The target is a nucleotidyltransferase from Actinomycetota.

Target sequence: MAARPDLRSIVERNRMEILDLVRRHRGRSIAVFGSVARGEATLDSDIDFLVEFESSTSLLDLVHLEAALAELLGVDVDVVSEGALLDRDAEIRNDAIKL

Starting nanobody, numbered sequentially along the chain: QVQLQESGGGLVQPGGSLRLSCAASGFSGALYSASWVRQAPGEGREWVSSIIAGFDATYYADSVKGRFTIARDNVKNTLYLLMDSLKSDDTAVYYCARVRASTLEYKSWGQGTQVTVSS

Co-folded model of the target and the binder:
Amino acid sequence: MAARPDLRSIVERNRMEILDLVRRHRGRSIAVFGSVARGEATLDSDIDFLVEFESSTSLLDLVHLEAALAELLGVDVDVVSEGALLDRDAEIRNDAIKL
Amino acid sequence: QVQLQESGGGLVQPGGSLRLSCAASGFSGALYSASWVRQAPGEGREWVSSIIAGFDATYYADSVKGRFTIARDNVKNTLYLLMDSLKSDDTAVYYCARVRASTLEYKSWGQGTQVTVSS
């Protein structure tokens, strides 16, 4: 029986590169959340990242970081800005695993 | 798994207005980047409008600029399409879709809501 890809281990192997990309794109911190963080990811899962951006950031920073992370990791990636989270998003923050 | 459900469609006279809603189940971040797409009978799907959450970036097809407004309600986790000055050409099934911000590729779709402008 073939082993499933472990998306969390892909993130951990690339931890330093991920942190470097975050800093280059005006991010202050990054965490994994969603199905990967909960250990429920499948072959079709995206890696969901929660990023705290500096107050001076723009949409371009988010778009470029998302694209760069996808290229680095070889999988689909979604970036969510922490500043855009609603009060109802406590589940995301509770699930998040900071890098 | 995120599920999307559109509502608010109906029959309206030319020049009238409608507000479409798209509710997302699951976590509230599901609609941070999302689009409205429509499909008229016998035609392909046509992009209408997009919003990229976190930065208040909105985009519109030329055919709807100045008449339609996309908006997100942060409290209700709901996406809206406010449609004014409706024309017969706006008759279609309207779909809500989640979008990857960097590529604008569609990730998932709702079931659609019918808008019919009297003809």
């Amino acid at each position: 029986m073939a082993a499933r890809p472990d998306l969390r281990s892909i993130v951990e192997r690339n931890r330093m590169e991920i942190l470097d990309l975050v800093r280059r794109h005006r991010g202050r911190s990054i965490a994994v959340f969603g199905s990967v963080a909960r250990g429920e990811a499948t072959l079709d899962s995206d890696i969901d990242f929660l990023v705290e951006f500096e107050s001076s950031t723009s949409l371009l920073d988010l778009v470029h970081l998302e694209a760069a992370l996808a290229e680095l990791l070889g999988v689909d990636v979604d970036v969510v800005s922490e500043g855009a989270l609603l009060d109802r998003d406590a589940e995301i923050r509770n699930d998040a695993i900071k890098l | 798994q995120v599920q999307l459900q559109e509502s608010g469609g109906g029959l309206v006279q030319p020049g009238g207005s409608l507000r479409l809603s798209c509710a997302a189940s699951g976590f509230s971040g599901a609609l941070y980047s999302a689009s409205w797409v429509r499909q008229a009978p016998g035609e392909g799907r046509e992009w209408v409008s997009s919003i990229i959450a976190g930065f208040d970036a909105t985009y519109y097809a030329d055919s709807v600029k100045g008449r339609f407004t996309i908006a997100r309600d942060n409290v209700k986790n709901t996406l809206y399409l406010l449609m004014d000055s409706l024309k017969s050409d706006d008759t279609a099934v309207y779909y809500c879709a989640r979008v990857r911000a960097s590529t604008l590729e569609y990730k998932s779709w709702g079931q659609g809501t019918q808008v019919t402008v009297s003809s």

All structures here are computed, and every effect on binding is a judgement drawn from a predicted interface rather than a measurement.

The first variant, I52L+R100G, alters CDR2 and CDR3 of a nanobody that cannot yet be placed reliably on the target, so the old contacts are unknown. It is predicted to be damaging. It also lacks a settled position, leaving no contacts to explain the loss.

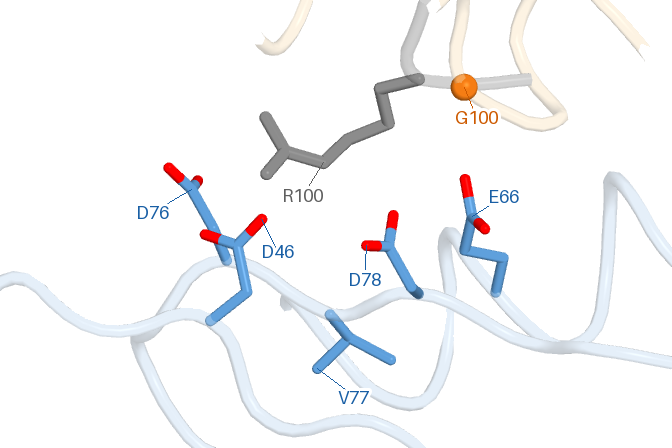
R100G near target Asp46, Asp76 and Asp78, with the old side chain gray, the new residue orange and the target blue. These views use one predicted model apiece and draw its polar contacts as dashes; a bond that most other predictions lack is treated as absent in the text.

F27V+S102R shrinks an aromatic residue in CDR1 and adds a positive charge to CDR3, both at sites without known partners. The result is a predicted loss, and the placement stays uncertain.

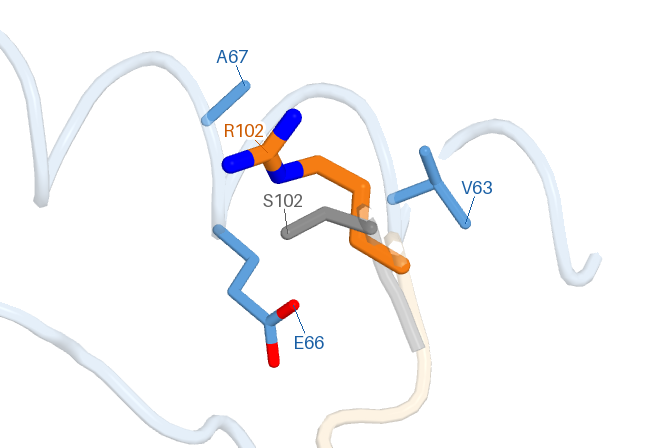
S102R beside target Val63, Glu66 and Ala67.

F27M+Y32L replaces two CDR1 rings, their contacts likewise undefined, with flexible hydrophobic chains. This too is predicted to be damaging. No dependable binding mode emerges, and the starting sequence remains the baseline.

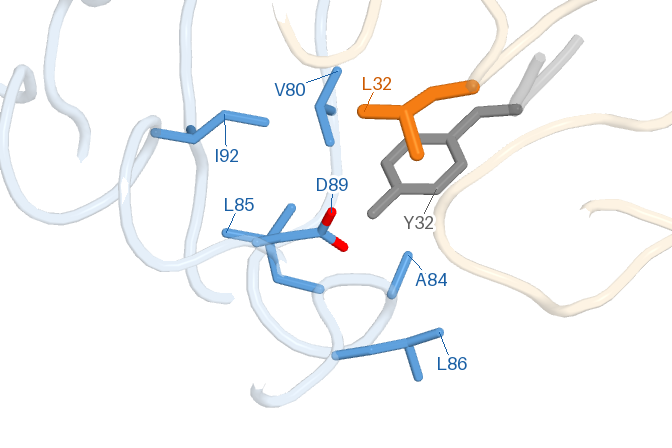
Y32L near target Val80, Ala84, Leu85 and Asp89.

G29A+A101V slightly enlarges one residue in CDR1 and one in CDR3, neither with established contacts. The pair is predicted to be advantageous and becomes the baseline. The nanobody now has a defined position, with Ala29 grazing target Phe33 and Val101 grazing target Val63 and Glu66. Such light contacts explain little. Replacing glycine may restrain CDR1, but this variant cannot separate the two changes.

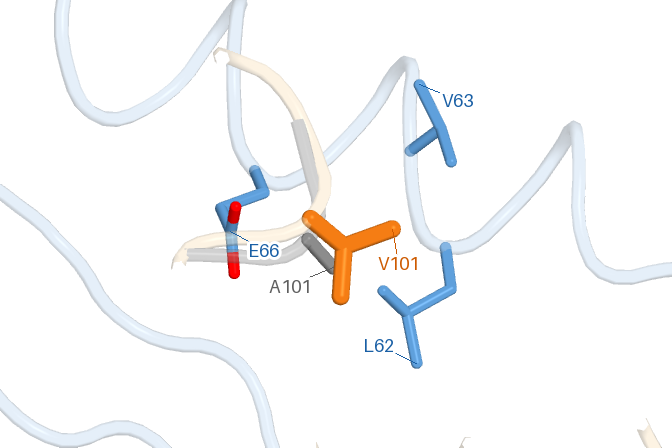
A101V beside target Leu62, Val63 and Glu66.

A29W+F55L enlarges the alanine beside target Phe33 and alters Phe55 in CDR2, which rests against target Phe53, Ser58, Leu59, Leu62 and Ser81. A large predicted loss follows, and the defined placement disappears. Tryptophan may be too bulky, or leucine may cover the largely hydrophobic patch less well than a broad ring.

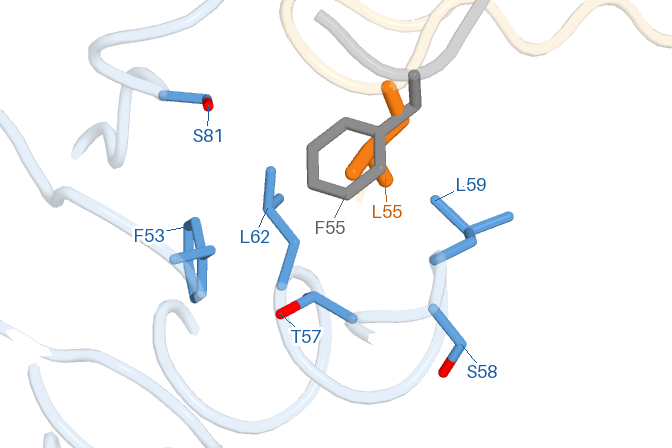
F55L among target Phe53, Leu59, Leu62 and Ser81.

S33A+L104G changes a CDR1 residue and a CDR3 residue that have no consistent contact with the target. It brings a predicted gain, and both changes are carried forward. Neither new residue engages the target, while binder Tyr32 loses contact with target Leu85 and Asp89, and binder Phe55 with target Phe53. The contacts do not account for the gain, which may come from loop shape.

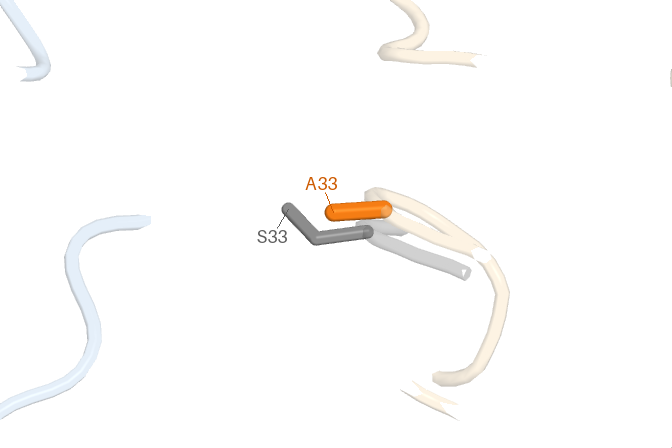
S33A, with no target residue close enough to draw.

A33S restores the hydroxyl at binder position 33, where alanine has no regular target partner. The reversal is predicted to be damaging. Serine finds no partner either. Binder Asn74 gains a backbone hydrogen bond to target Arg88, but binder Phe27 and Lys107 stop packing against target Phe33 and Asp78, respectively. This isolates a benefit from Ala33, perhaps through how it seats the neighbouring loops.

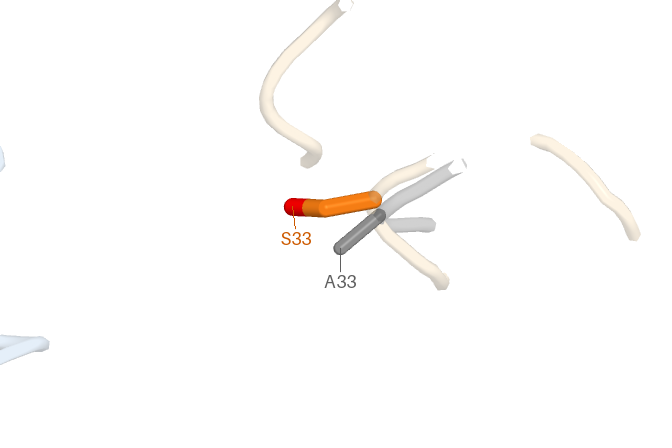
A33S, with no target residue within drawing distance.

G54I puts a branched side chain on a CDR2 glycine that just brushes target Gly83 and Ala84. It is predicted to be severely damaging, and the nanobody no longer docks reliably. There may be no room beside that target helix, or the loop may need backbone angles that glycine adopts most easily.

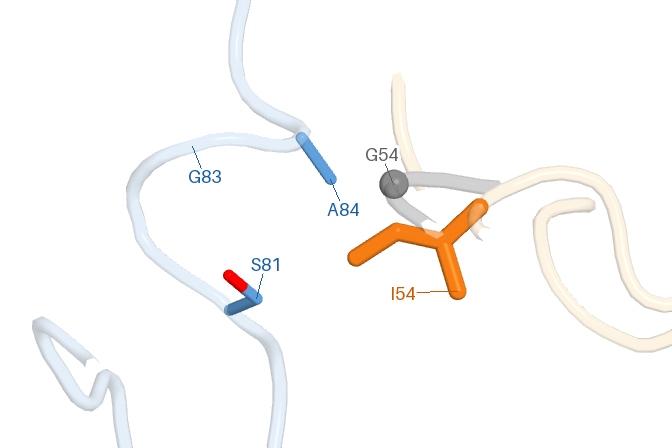
G54I next to target Ser81, Gly83 and Ala84.

Y32M+K107T replaces a CDR1 ring lying against target Leu62, Val80 and Ala84, and a CDR3 lysine salt-bridged to target Asp78. The outcome is a predicted loss. Met32 touches target Val80, Ser81 and Ala84 but not Leu62, and Thr107 makes no lasting contact. Binder Arg98 forms new salt bridges with target Asp48 and Asp78, apparently without making up the difference.

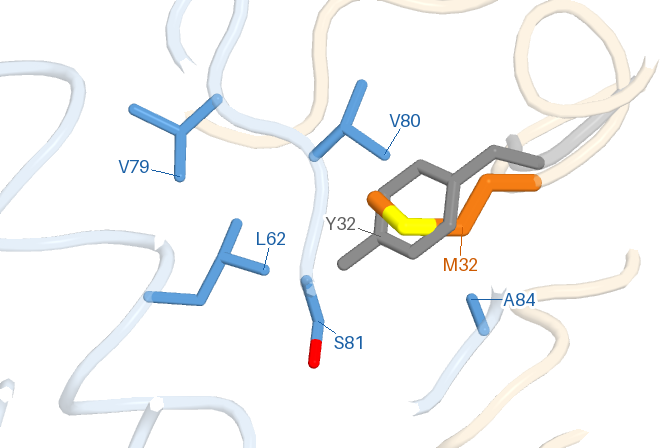
Y32M near target Leu62, Val80, Ser81 and Ala84.

Y32R+S102G alters the same tyrosine along with Ser102, which sits against target Val63, Glu66 and Ala67 and hydrogen-bonds to Glu66 through both backbone and side chain. The predicted loss is large, with no trustworthy placement left. Putting a charge against hydrophobic target residues is a plausible cause, though the serine's hydroxyl is removed at the same time.

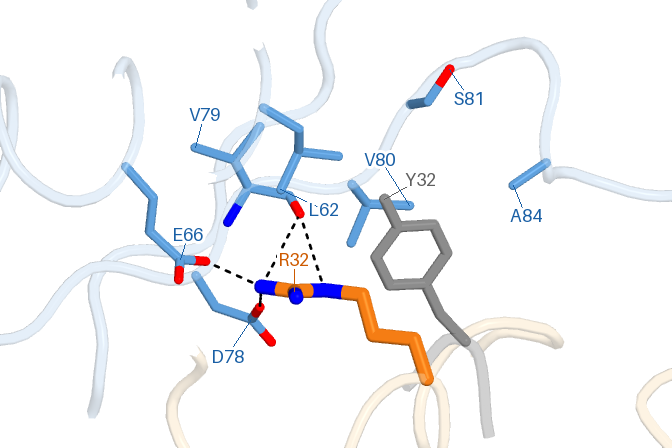
Y32R near target Leu62, Glu66, Asp78 and Val80.

K107D reverses the charge of the lysine paired with target Asp78. This is predicted to be strongly damaging. The binding mode becomes uncertain, probably because an attraction has turned into repulsion between carboxylates.

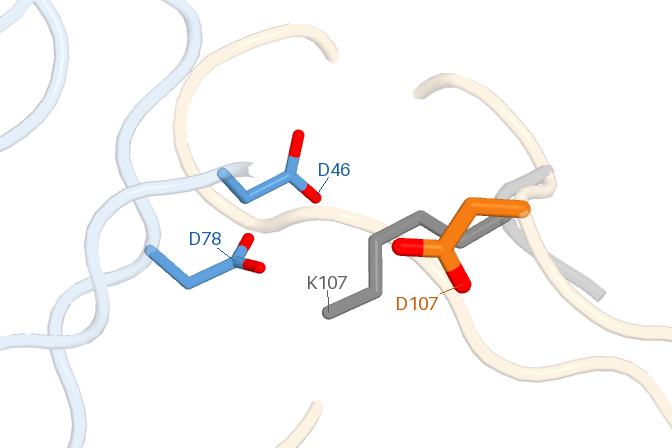
K107D laid onto the earlier design's pose, near target Asp46 and Asp78.

S102G+T103S removes the serine side chain that bonds to target Glu66 and trims a neighbouring threonine with no stable target contact. The variant is predicted to be tolerated, and the baseline stays. Gly102 keeps the backbone hydrogen bond to target Glu66, which may be the interaction that matters here. That points to Y32R as the likelier culprit in Y32R+S102G.

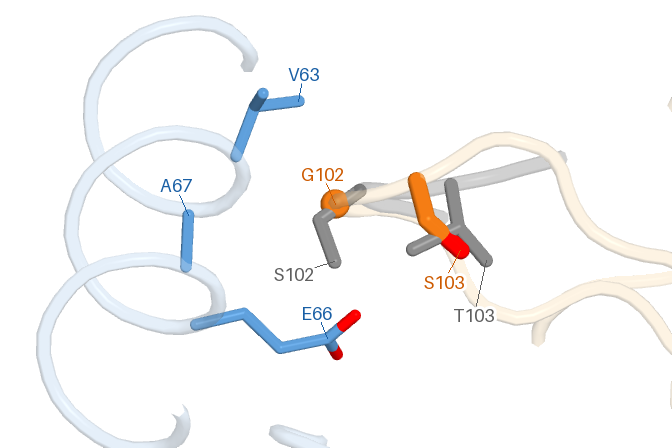
S102G+T103S beside target Val63, Glu66 and Ala67.

R100H+S102N changes that serine again, together with Arg100, which forms salt bridges with target Asp46, Asp76 and Asp78 and a hydrogen bond to the backbone of target Val77. A large predicted loss results, and the complex is no longer well defined. Histidine is shorter and mostly neutral, so it probably cannot satisfy this acidic cluster. Asparagine may also crowd the target helix.

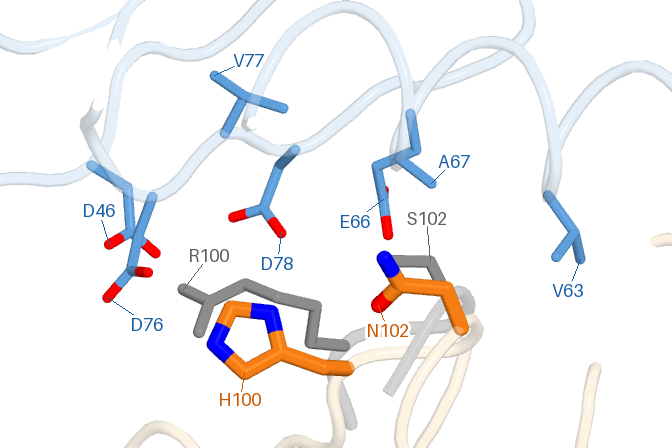
R100H+S102N with target Asp46, Glu66, Asp76 and Asp78.

G54L+F55L places leucines at the glycine beside target Gly83 and Ala84 and at the ring covering target Ser58, Leu59 and Leu62. Together they are predicted to be highly damaging, leaving no reliable docking. Given G54I, bulk at position 54 could be enough to explain this, so the cost of F55L itself remains unknown.

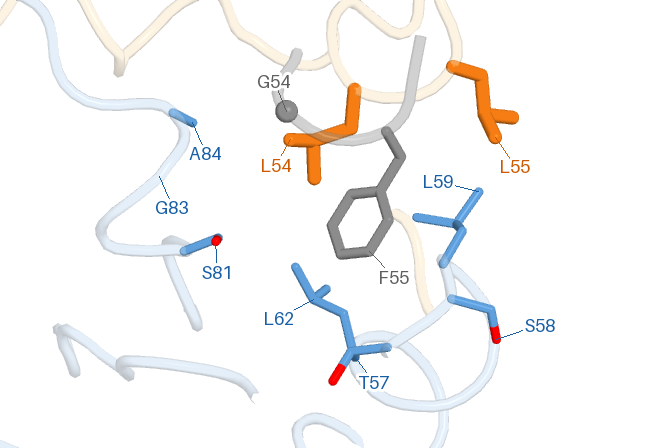
G54L+F55L near target Leu59, Leu62, Gly83 and Ala84.

A53Y+R100K enlarges a CDR2 alanine that skims target Ala84 and swaps the arginine at the acidic cluster for another cation. The variant is predicted to be damaging. Tyr53 lies against target Ala84, and Lys100 keeps the bond to the target Val77 backbone, but the arginine's salt bridges are gone. Charge alone seems insufficient: arginine's broad guanidinium group can span carboxylates more readily than lysine's amine. The tyrosine may also contribute to the loss.

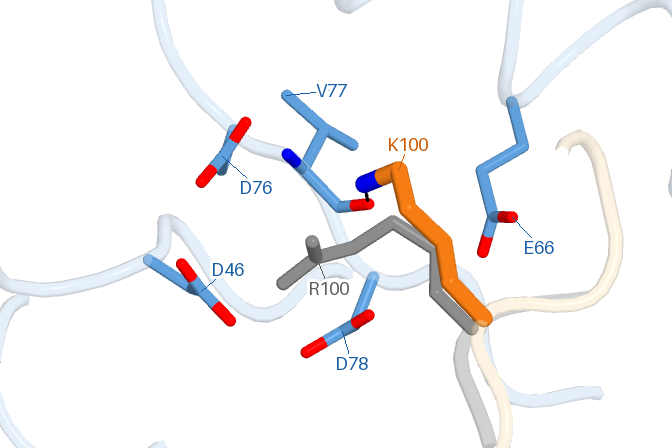
R100K facing target Asp46, Asp76, Val77 and Asp78.

Y32F removes only the hydroxyl from the ring that contacts target Leu62, Val80 and Ala84. It is predicted to be tolerated, leaving the baseline unchanged. Phe32 keeps the same partners, suggesting that the ring does most of the work in this background.

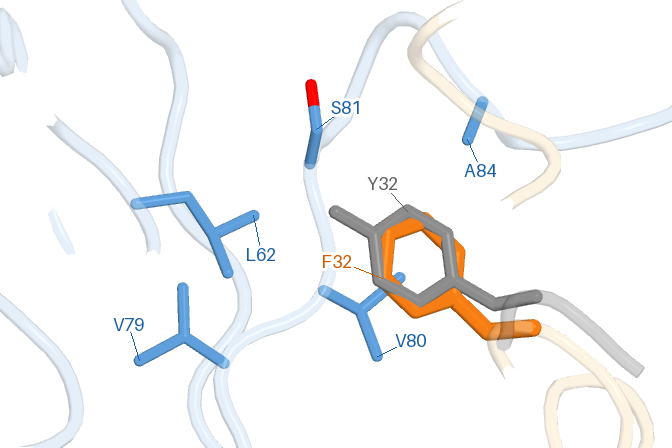
Y32F against target Leu62, Val80 and Ala84.

V101A restores the starting residue where valine leans on target Leu62 and makes a backbone hydrogen bond to target Glu66. This yields a large predicted gain and a new baseline. Ala101 gives up the Leu62 contact but keeps the hydrogen bond. In CDR1, Phe27, Ala29 and Tyr32 gain packing against target Asp48, Phe33 and Leu85, respectively, although some contacts lapse, including the hydrogen bond from binder Ser28 to target Asp89. The smaller side chain may let the whole nanobody settle more favorably. It also suggests that G29A drove the gain from G29A+A101V.

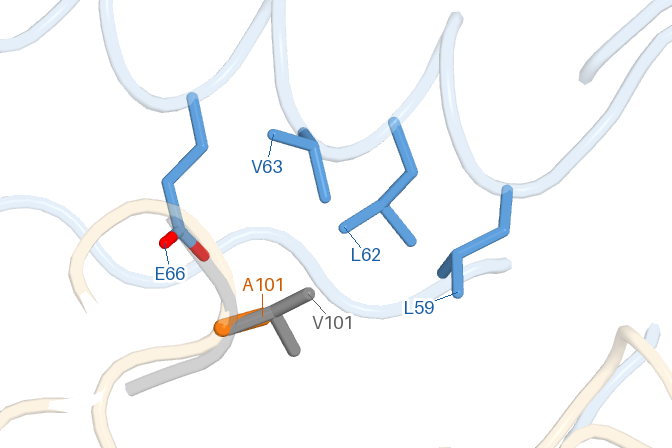
V101A beside target Leu59, Leu62, Val63 and Glu66.

S28I+A29R enlarges two CDR1 residues, a serine in glancing contact with target Arg88 and Ile92 and the alanine resting on target Phe33. The predicted loss is large. Ile28 does pack against target Ile92, and Arg29 keeps target Phe33 while adding salt bridges to Asp48 and Asp78. However, binder Phe27 loses target Asp48, and binder Asp73 loses its backbone hydrogen bond to target Arg88. The larger residues may displace a better arrangement, so attractive new contacts need not improve a design.

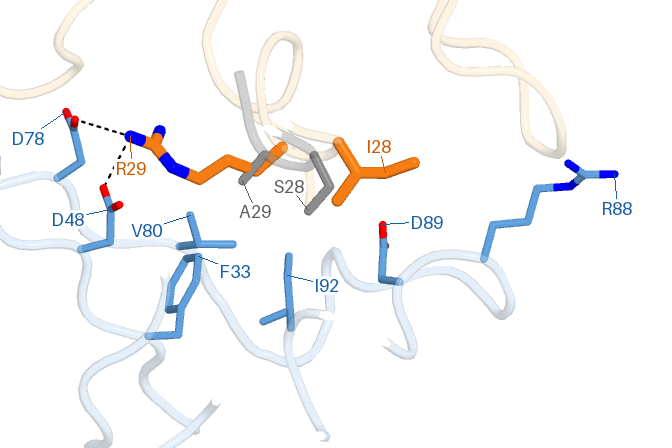
S28I+A29R among target Phe33, Asp48, Asp78, Arg88 and Ile92.

K107D is tried on the current baseline, where the lysine bridges both Asp46 and Asp78 of the target. Again it is predicted to be severely damaging. No dependable placement survives, consistent with repulsion from the acidic cluster.

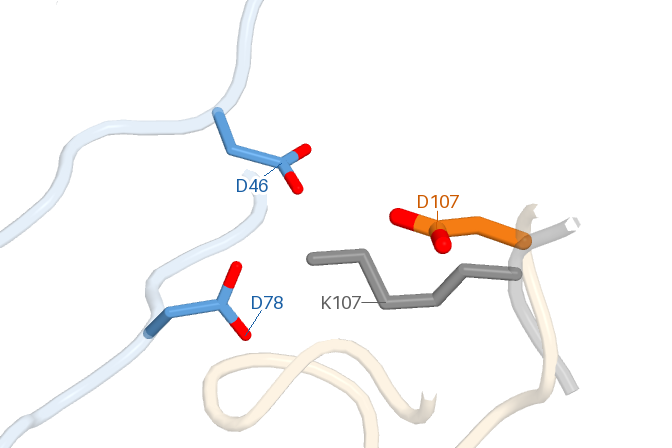
K107D superimposed on the earlier design's pose, beside target Asp46 and Asp78.

The best design overall is G29A+S33A+L104G, a large predicted gain over the start, with an interface modelled at moderate confidence.

Final sequence: QVQLQESGGGLVQPGGSLRLSCAASGFSAALYAASWVRQAPGEGREWVSSIIAGFDATYYADSVKGRFTIARDNVKNTLYLLMDSLKSDDTAVYYCARVRASTGEYKSWGQGTQVTVSS

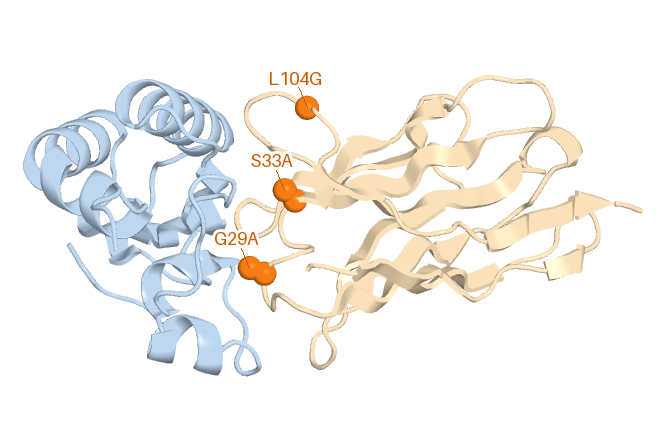
The final complex, with the target pale blue, the binder pale orange and side chains that differ from the start as orange spheres.

The predictions favor a binder that meets the target's acidic cluster of Asp46, Asp76 and Asp78 with arginine at 100 and lysine at 107. They favor an aromatic ring at binder position 32, tyrosine or phenylalanine, against target Val80 and Ala84. The best design also keeps Phe55 over target Phe53, Leu59 and Leu62, and Phe27 on target Phe33, though neither binder residue is changed in isolation. Binder positions 101 and 102 hold target Glu66 largely through the backbone and suit small residues: alanine at 101, and serine or glycine at 102.

Small residues are favored elsewhere in the binder too, with glycine at 54, alanine at 33 and probably alanine at 29, while the separate value of Gly104 is unresolved. The predictions argue most clearly against negative charge at 107 and bulk at 54 or 101. On the less direct evidence of paired changes, they also discourage a charge at 32, large side chains at 29 and replacing Arg100.